# Side-chain swaps in a nanobody against NADH:FAD oxidoreductase

The target was NADH:FAD oxidoreductase from *Burkholderia cepacia*.

Target sequence: MHAGEAVQQLKKAFETVASFDFRDALSKASTPVTVVATNGPFGLAGLTCSAVCSVCDRPPTVLLCINRKSYAAGIIKSNGVLSVNWLAAGQAVISQTFAGVGSVPMEERFADKGWQTIATGAPYRMDAAVSFDCTIANIVDVGSHSVIFAEVVARNHAEECTPLIYHRRQYATTRSLAE

Starting nanobody, numbered sequentially rather than by an antibody scheme: EVQLVESGGGVVQPGGSLRLSCAASGFTSDDYNMYWYRQAAGIERELIASIYIGGTIRYVKSVKGRFTISRDNSENTMYLQMNSLRAEDTGLYYCAKQVFRRGSSGINFRFSKTYWGQGTLVTVSS

All structures and binding outcomes described here were computed, and none was measured in an experiment.

## Trial 1: Arg58Lys

Binder Arg58, in CDR2, rested against target Thr135 and was swapped for lysine. The modelled interface improved, and this design became the parent sequence.

Lys58 kept the Thr135 contact and formed a salt bridge with target Glu151. Both side chains are positive, so the benefit probably came from where lysine could place its charge.

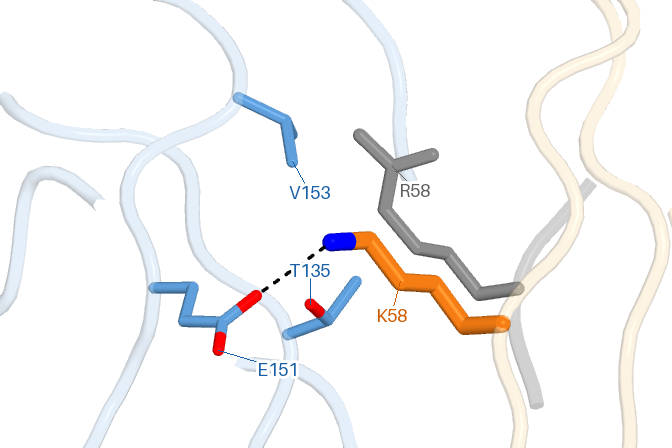
Arg58Lys, with the old side chain in gray, the new one in orange, and target Thr135, Glu151 and Val153 in blue. In every panel, a dashed line is a polar contact in that particular model; the text goes by what most predictions agree on, which may be fewer bonds.

## Trial 2: Lys58Asn

Binder Lys58, which touched target Thr135 and paired with Glu151, was replaced by the shorter, neutral asparagine. The swap was computed to be unfavorable, so lysine stayed.

Asn58 hydrogen-bonded to Thr135, but the salt bridge was gone. Among several shifts elsewhere, binder Ser112 lost its hydrogen bond to target Asn39. The new contacts apparently did not repay these losses.

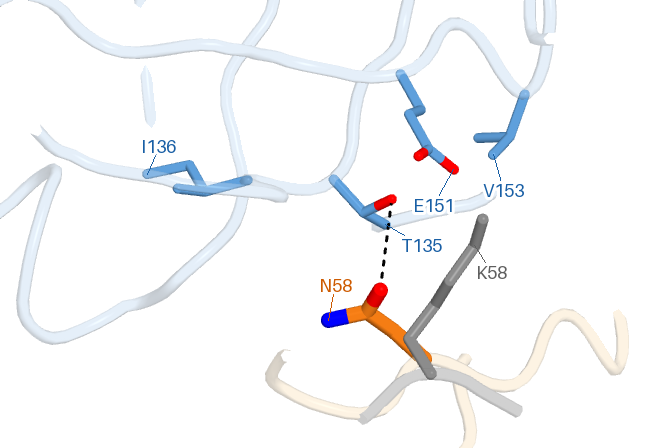
Lys58Asn beside target Thr135, Ile136, Glu151 and Val153.

## Trial 3: Met34Glu and Thr56Phe

This trial paired Met34Glu in CDR1 with Thr56Phe in CDR2, two binder positions without a lasting target contact. The design was predicted to bind slightly better, and both swaps were carried forward.

Glu34 made no stable contact either, whereas Phe56 lay against target Ala119, Thr135 and Val153. An aromatic ring can cover the methyl groups of such small side chains, making Phe56 the likelier contributor, although neither swap was tested alone.

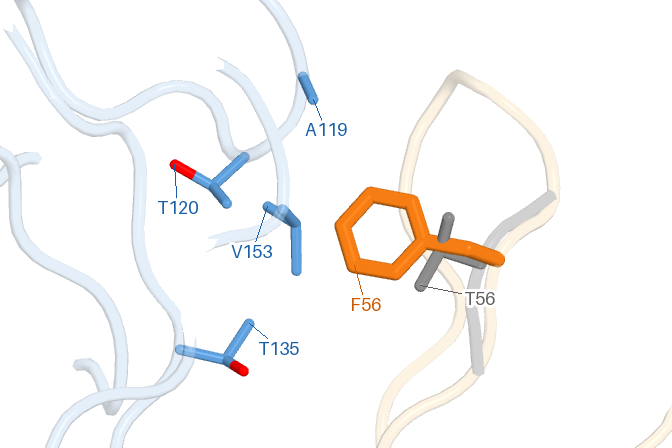
Thr56Phe with target Ala119, Thr120, Thr135 and Val153.

## Trial 4: Ile53Leu, Phe56Ile and Phe109Leu

The swaps were Ile53Leu and Phe56Ile in CDR2, and Phe109Leu in CDR3. Binder Ile53 had grazed target Ala119, while Phe56 covered Ala119, Thr135 and Val153. Binder Phe109 had nestled among target Leu44, Phe110, Trp115, Gln116 and Pro123, its backbone hydrogen-bonded to Asn39. Predicted binding was essentially unchanged, and the parent sequence was retained.

Leu53 brushed target Ala119 and Gly121, and Ile56 held only Val153. Leu109 met target Trp115, Gln116, Thr117 and Pro123. The replacements, all hydrophobic, may have preserved enough packing, but their separate effects could not be told apart.

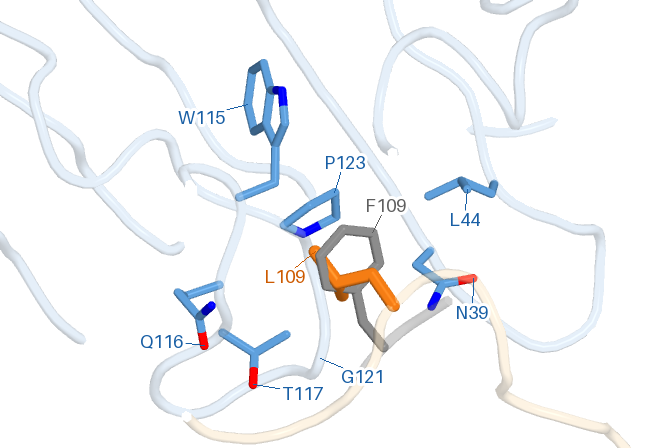
Phe109Leu among target residues including Leu44, Trp115, Gln116, Thr117 and Pro123.

## Trial 5: Phe109Leu

Phe109Leu was next made alone, removing the binder's ring from the largely hydrophobic patch around target Leu44, Phe110 and Trp115. The modelled interface neither improved nor deteriorated appreciably, and the swap was not kept.

Leu109 touched target Trp115, Thr117 and Pro123. Nearby, binder Ser105 hydrogen-bonded to target Lys113, and binder Arg110 formed a salt bridge with target Glu107. CDR3 seemed able to offset lost packing with polar contacts.

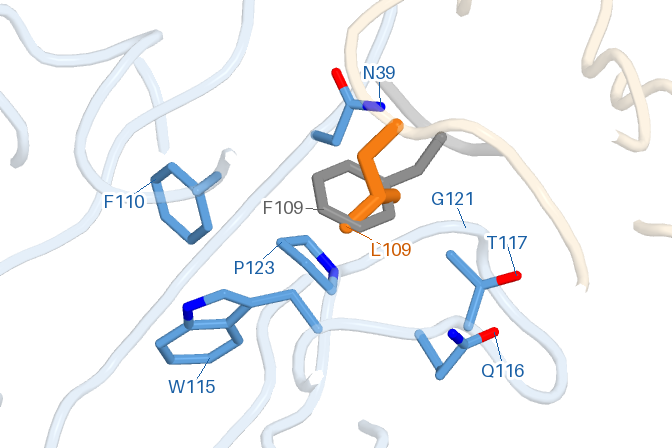
Phe109Leu with target residues including Phe110, Trp115, Thr117 and Pro123.

## Trial 6: Phe56Ile and Phe109Leu

Phe56Ile and Phe109Leu together removed the binder's rings from the patches around target Val153 and Trp115, this time leaving Ile53 in place. The design was predicted to bind worse and was set aside.

Ile56 only skimmed target Ala119. Leu109 made a backbone hydrogen bond to target Thr117 without the former packing, while binder Arg110 gained contacts with target Asp112, Lys113 and Trp115. Loosening both patches probably caused the decline. Trial 4 differed only by Ile53Leu, but the faint contacts of Leu53 did not explain its milder outcome.

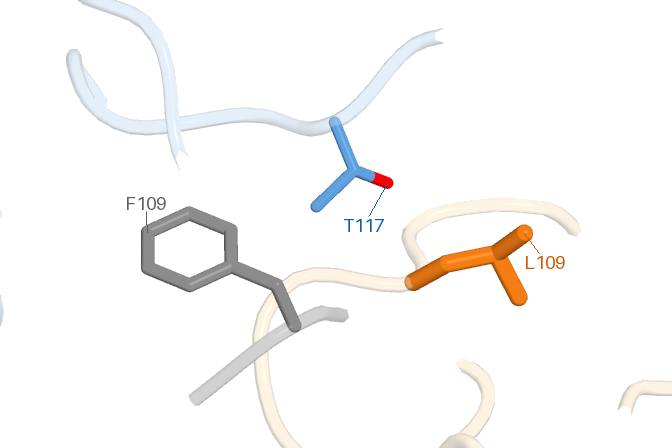
Phe109Leu near target Thr117, with the old binder laid onto the new pose.

## Trial 7: Asp30Ser, Arg102Lys and Gly103Asp

Asp30Ser in CDR1 was combined with Arg102Lys and Gly103Asp in CDR3. None of the old residues touched the target consistently. By the model, the result was slightly more likely to bind, and all three swaps entered the parent sequence.

Binder Asp103 formed a salt bridge with Lys113 in a target loop, while Ser30 and Lys102 found no regular partner. The charge pair was a plausible source of the gain, though the trial did not isolate it.

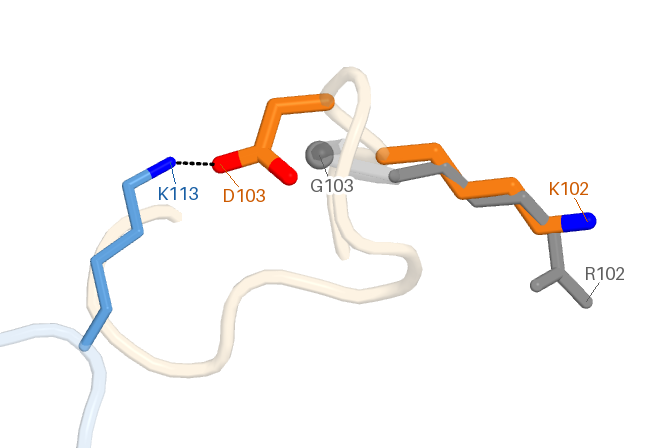
Gly103Asp and Arg102Lys, shown with target Lys113.

## Trial 8: Gln98Arg, Phe109Gly and Ser112Gly

CDR3 received Gln98Arg, Phe109Gly and Ser112Gly. Binder Gln98 had leaned on target Gly40, Phe109 had occupied the patch around target Leu44 and Trp115, and Ser112 had hydrogen-bonded to target Asn39. The combination was computed to be roughly neutral, leaving the parent sequence as it was.

Neither glycine held on to the target. However, Arg98 hydrogen-bonded to Asn39 and the backbone of Gly40, and binder Ile107 settled against target Phe110 and Ala111. Other loop residues may thus have substituted for the missing side chains.

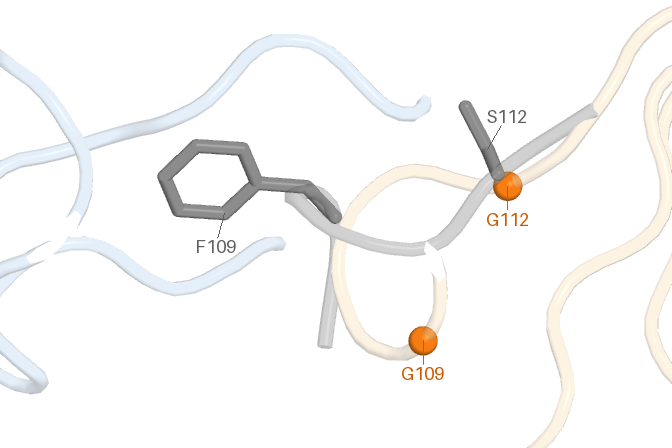
Phe109Gly and Ser112Gly, with the old binder laid onto the new pose and no target residue close enough to draw.

## Trial 9: Lys58Tyr and Phe109His

Lys58Tyr replaced the CDR2 lysine that bonded with target Thr135 and Glu151. Phe109His put a more polar ring where CDR3 met target Leu44, Phe110, Trp115, Thr117 and Pro123. The modelled interface improved slightly, and both swaps were adopted.

Tyr58 lay on Thr135 and hydrogen-bonded to the backbone of target Ile136, with no salt bridge. His109 scarcely reached Thr117, but binder Phe111 now packed against target Leu44, Glu107 and Phe110. Part of the hydrophobic patch had passed from one binder phenylalanine to another. Either this rearrangement or the tyrosine's contacts could have supplied the gain.

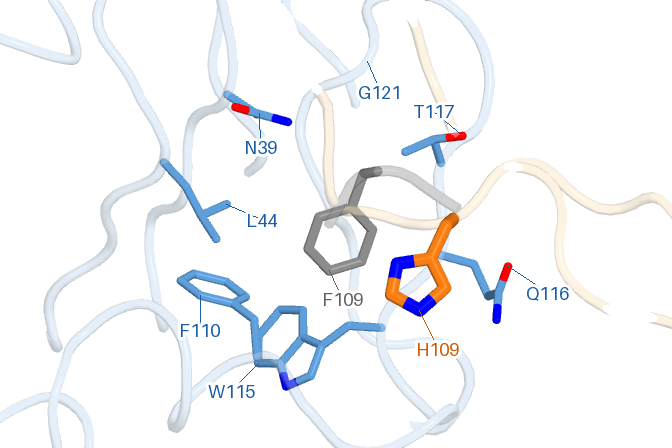
Phe109His with target residues including Leu44, Phe110, Trp115 and Thr117.

## Trial 10: Gln98Asn and Phe111Tyr

In CDR3, Gln98Asn shortened the side chain touching target Gly40, and Phe111Tyr added a hydroxyl to the ring against target Leu44, Glu107 and Phe110. This pair was predicted to bind far worse and was discarded.

The binder could not be placed on the target with confidence, so there were no new contacts to interpret. Burying a hydroxyl without a partner can be costly, as can losing reach, but either explanation remained conjecture.

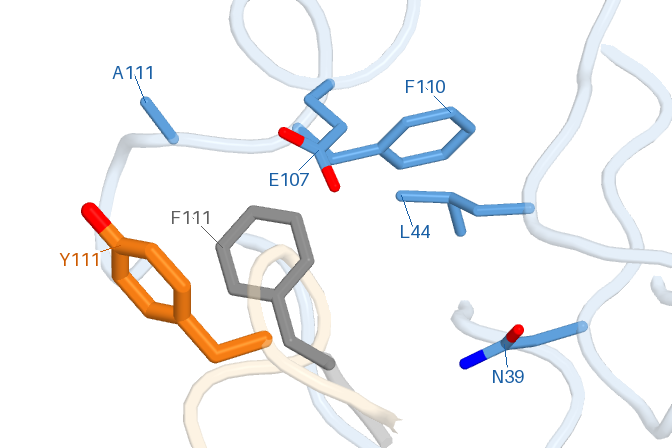
Phe111Tyr with target Asn39, Leu44, Glu107, Phe110 and Ala111.

## Trial 11: Tyr35Met

Binder Tyr35, in CDR1, sat against target Pro41 and was exchanged for methionine. The modelled interface deteriorated sharply, and the parent sequence kept its tyrosine.

Met35 made no persistent contact, and the binder adopted a different pose. Aromatic rings stack well on proline, and binder Tyr37 and Trp116 also touched Pro41. A flexible methionine probably could not maintain this cluster, which may have set the binder's orientation.

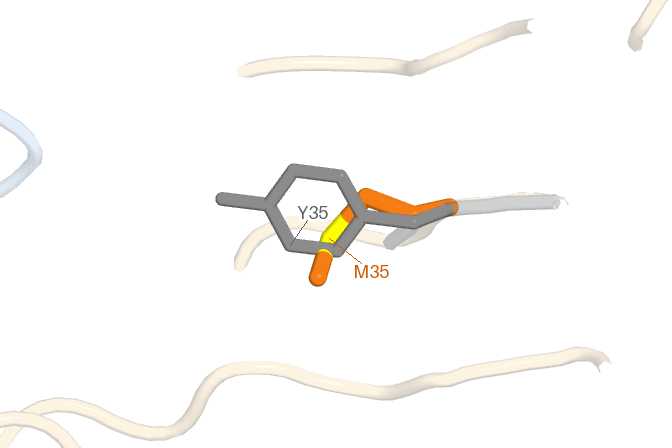
Tyr35Met, with the old binder laid onto the new pose and no target residue near enough to show.

## Trial 12: Asn108Ala

Binder Asn108, in CDR3, lightly touched target Gln116 and Thr117 and was trimmed to alanine. The swap was computed to be slightly unfavorable and was dropped.

Ala108 had no stable contact. Other loop residues gained some, but binder Phe111 lost target Leu44 and Glu107, and binder Arg110 lost its packing against target Ala111. Asn108 may therefore have mattered mainly by shaping the loop.

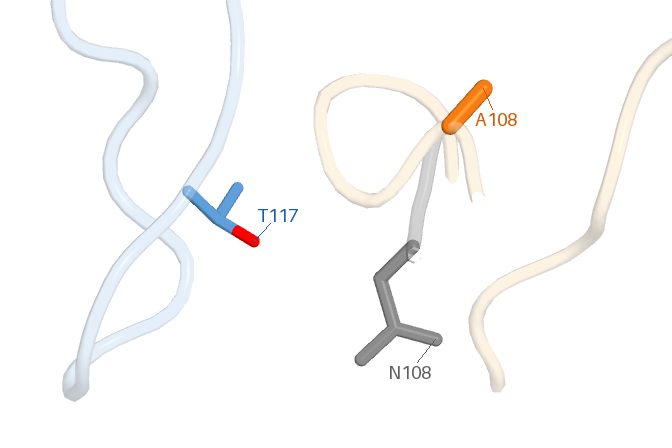
Asn108Ala beside target Thr117.

## Trial 13: Asn108Gln and Thr114Ser

Asn108Gln lengthened the binder side chain bordering target Gln116 and Thr117, while Thr114Ser removed a methyl group from a CDR3 residue touching target Pro41. The model made this design less likely to bind, so neither swap was kept.

Gln108 hydrogen-bonded to Thr117 and Ser114 still touched Pro41, but binder Arg110 again lost its packing against target Ala111. A shifted loop or thinner coverage of the proline might have been responsible; the contacts did not settle which.

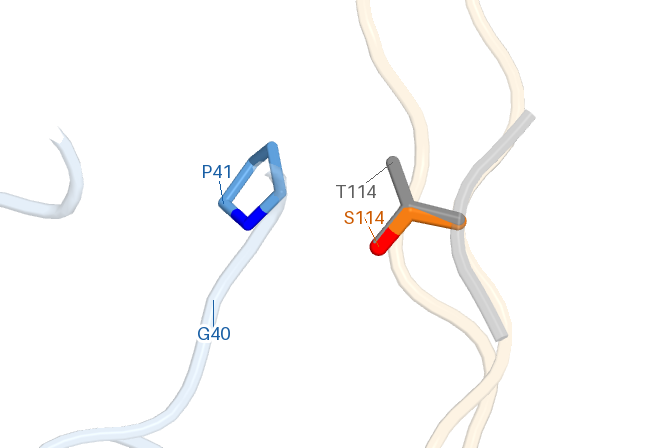
Thr114Ser next to target Gly40 and Pro41.

## Trial 14: Phe56Ile

Phe56Ile was now tested alone, replacing the CDR2 ring that covered target Thr135 and Val153. The variant was predicted to bind worse, and phenylalanine remained.

Ile56 made only glancing contact with target Ala119. Isoleucine is hydrophobic but shorter and branched near the backbone, and it apparently could not span these two strand residues. Even in trial 4, where it was tolerated alongside other swaps, it had reached only Val153.

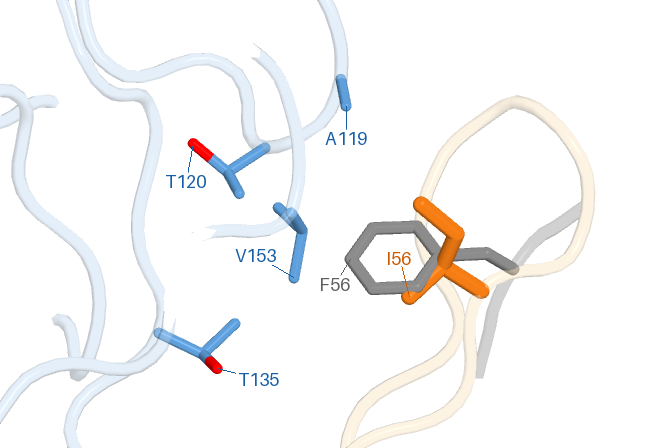
Phe56Ile with target Ala119, Thr120, Thr135 and Val153.

## Trial 15: Phe111Trp

Binder Phe111, the CDR3 residue against target Leu44, Glu107 and Phe110, was enlarged to tryptophan. The modelled interface deteriorated, and the parent sequence stood.

Trp111 kept Leu44 and Glu107 but touched target Ala111 instead of Phe110. Farther away, binder Phe56 lost target Val153. The bulkier ring may have fitted the patch less well and nudged the rest of the binder.

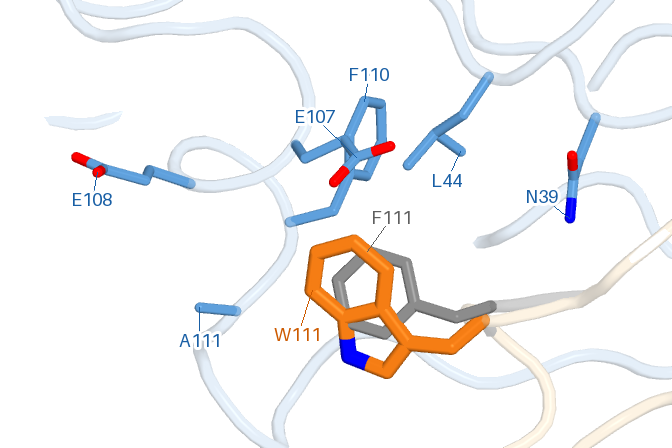
Phe111Trp among target residues including Leu44, Glu107, Phe110 and Ala111.

## The final design and what the predictions favored

The best design overall came from trial 9 and was predicted to bind far better than the starting nanobody. Relative to that start, it carried Asp30Ser, Met34Glu, Thr56Phe, Arg58Tyr, Arg102Lys, Gly103Asp and Phe109His, and its interface was modelled with confidence.

Final sequence: EVQLVESGGGVVQPGGSLRLSCAASGFTSSDYNEYWYRQAAGIERELIASIYIGGFIYYVKSVKGRFTISRDNSENTMYLQMNSLRAEDTGLYYCAKQVFRKDSSGINHRFSKTYWGQGTLVTVSS

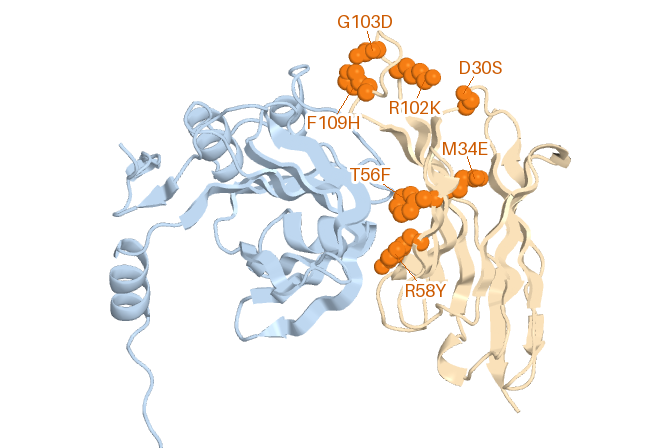
The whole final complex, with the target in pale blue, the binder in pale orange and the side chains that differ from the start as orange spheres.

The predictions favored aromatic side chains around the target loop bearing Pro41 and Phe42. Binder Tyr35, Tyr37 and Trp116 supplied them, supported by Arg45 and Thr114, so the framework shared this interface with the CDRs. Nearby, binder Gln98 touched target Gly40, and binder Ser112 hydrogen-bonded to target Asn39.

On the target's strands, the model preferred a broad hydrophobic ring at binder position 56, over Thr135 and Val153. At position 58 it favored a long side chain able both to pack and to make a polar contact, as lysine and tyrosine did. Binder Tyr52 against target Val81 and Thr120, and binder Asn33 bonded to the Thr120 backbone, were never varied.

In CDR3, the favored arrangement put binder Phe111 on target Leu44 and Phe110, with binder Arg110 hydrogen-bonding to the target backbone from Phe110 to Asp112. Binder position 109 often tolerated change when its neighbors took up contacts, and an acidic residue at 103 may have helped by facing target Lys113.

The predictions argued against methionine at binder position 35, isoleucine at 56, asparagine at 58, tryptophan at 111 and, mildly, alanine at 108. They also disfavored Asn108Gln with Thr114Ser and, much more strongly, Gln98Asn with Phe111Tyr.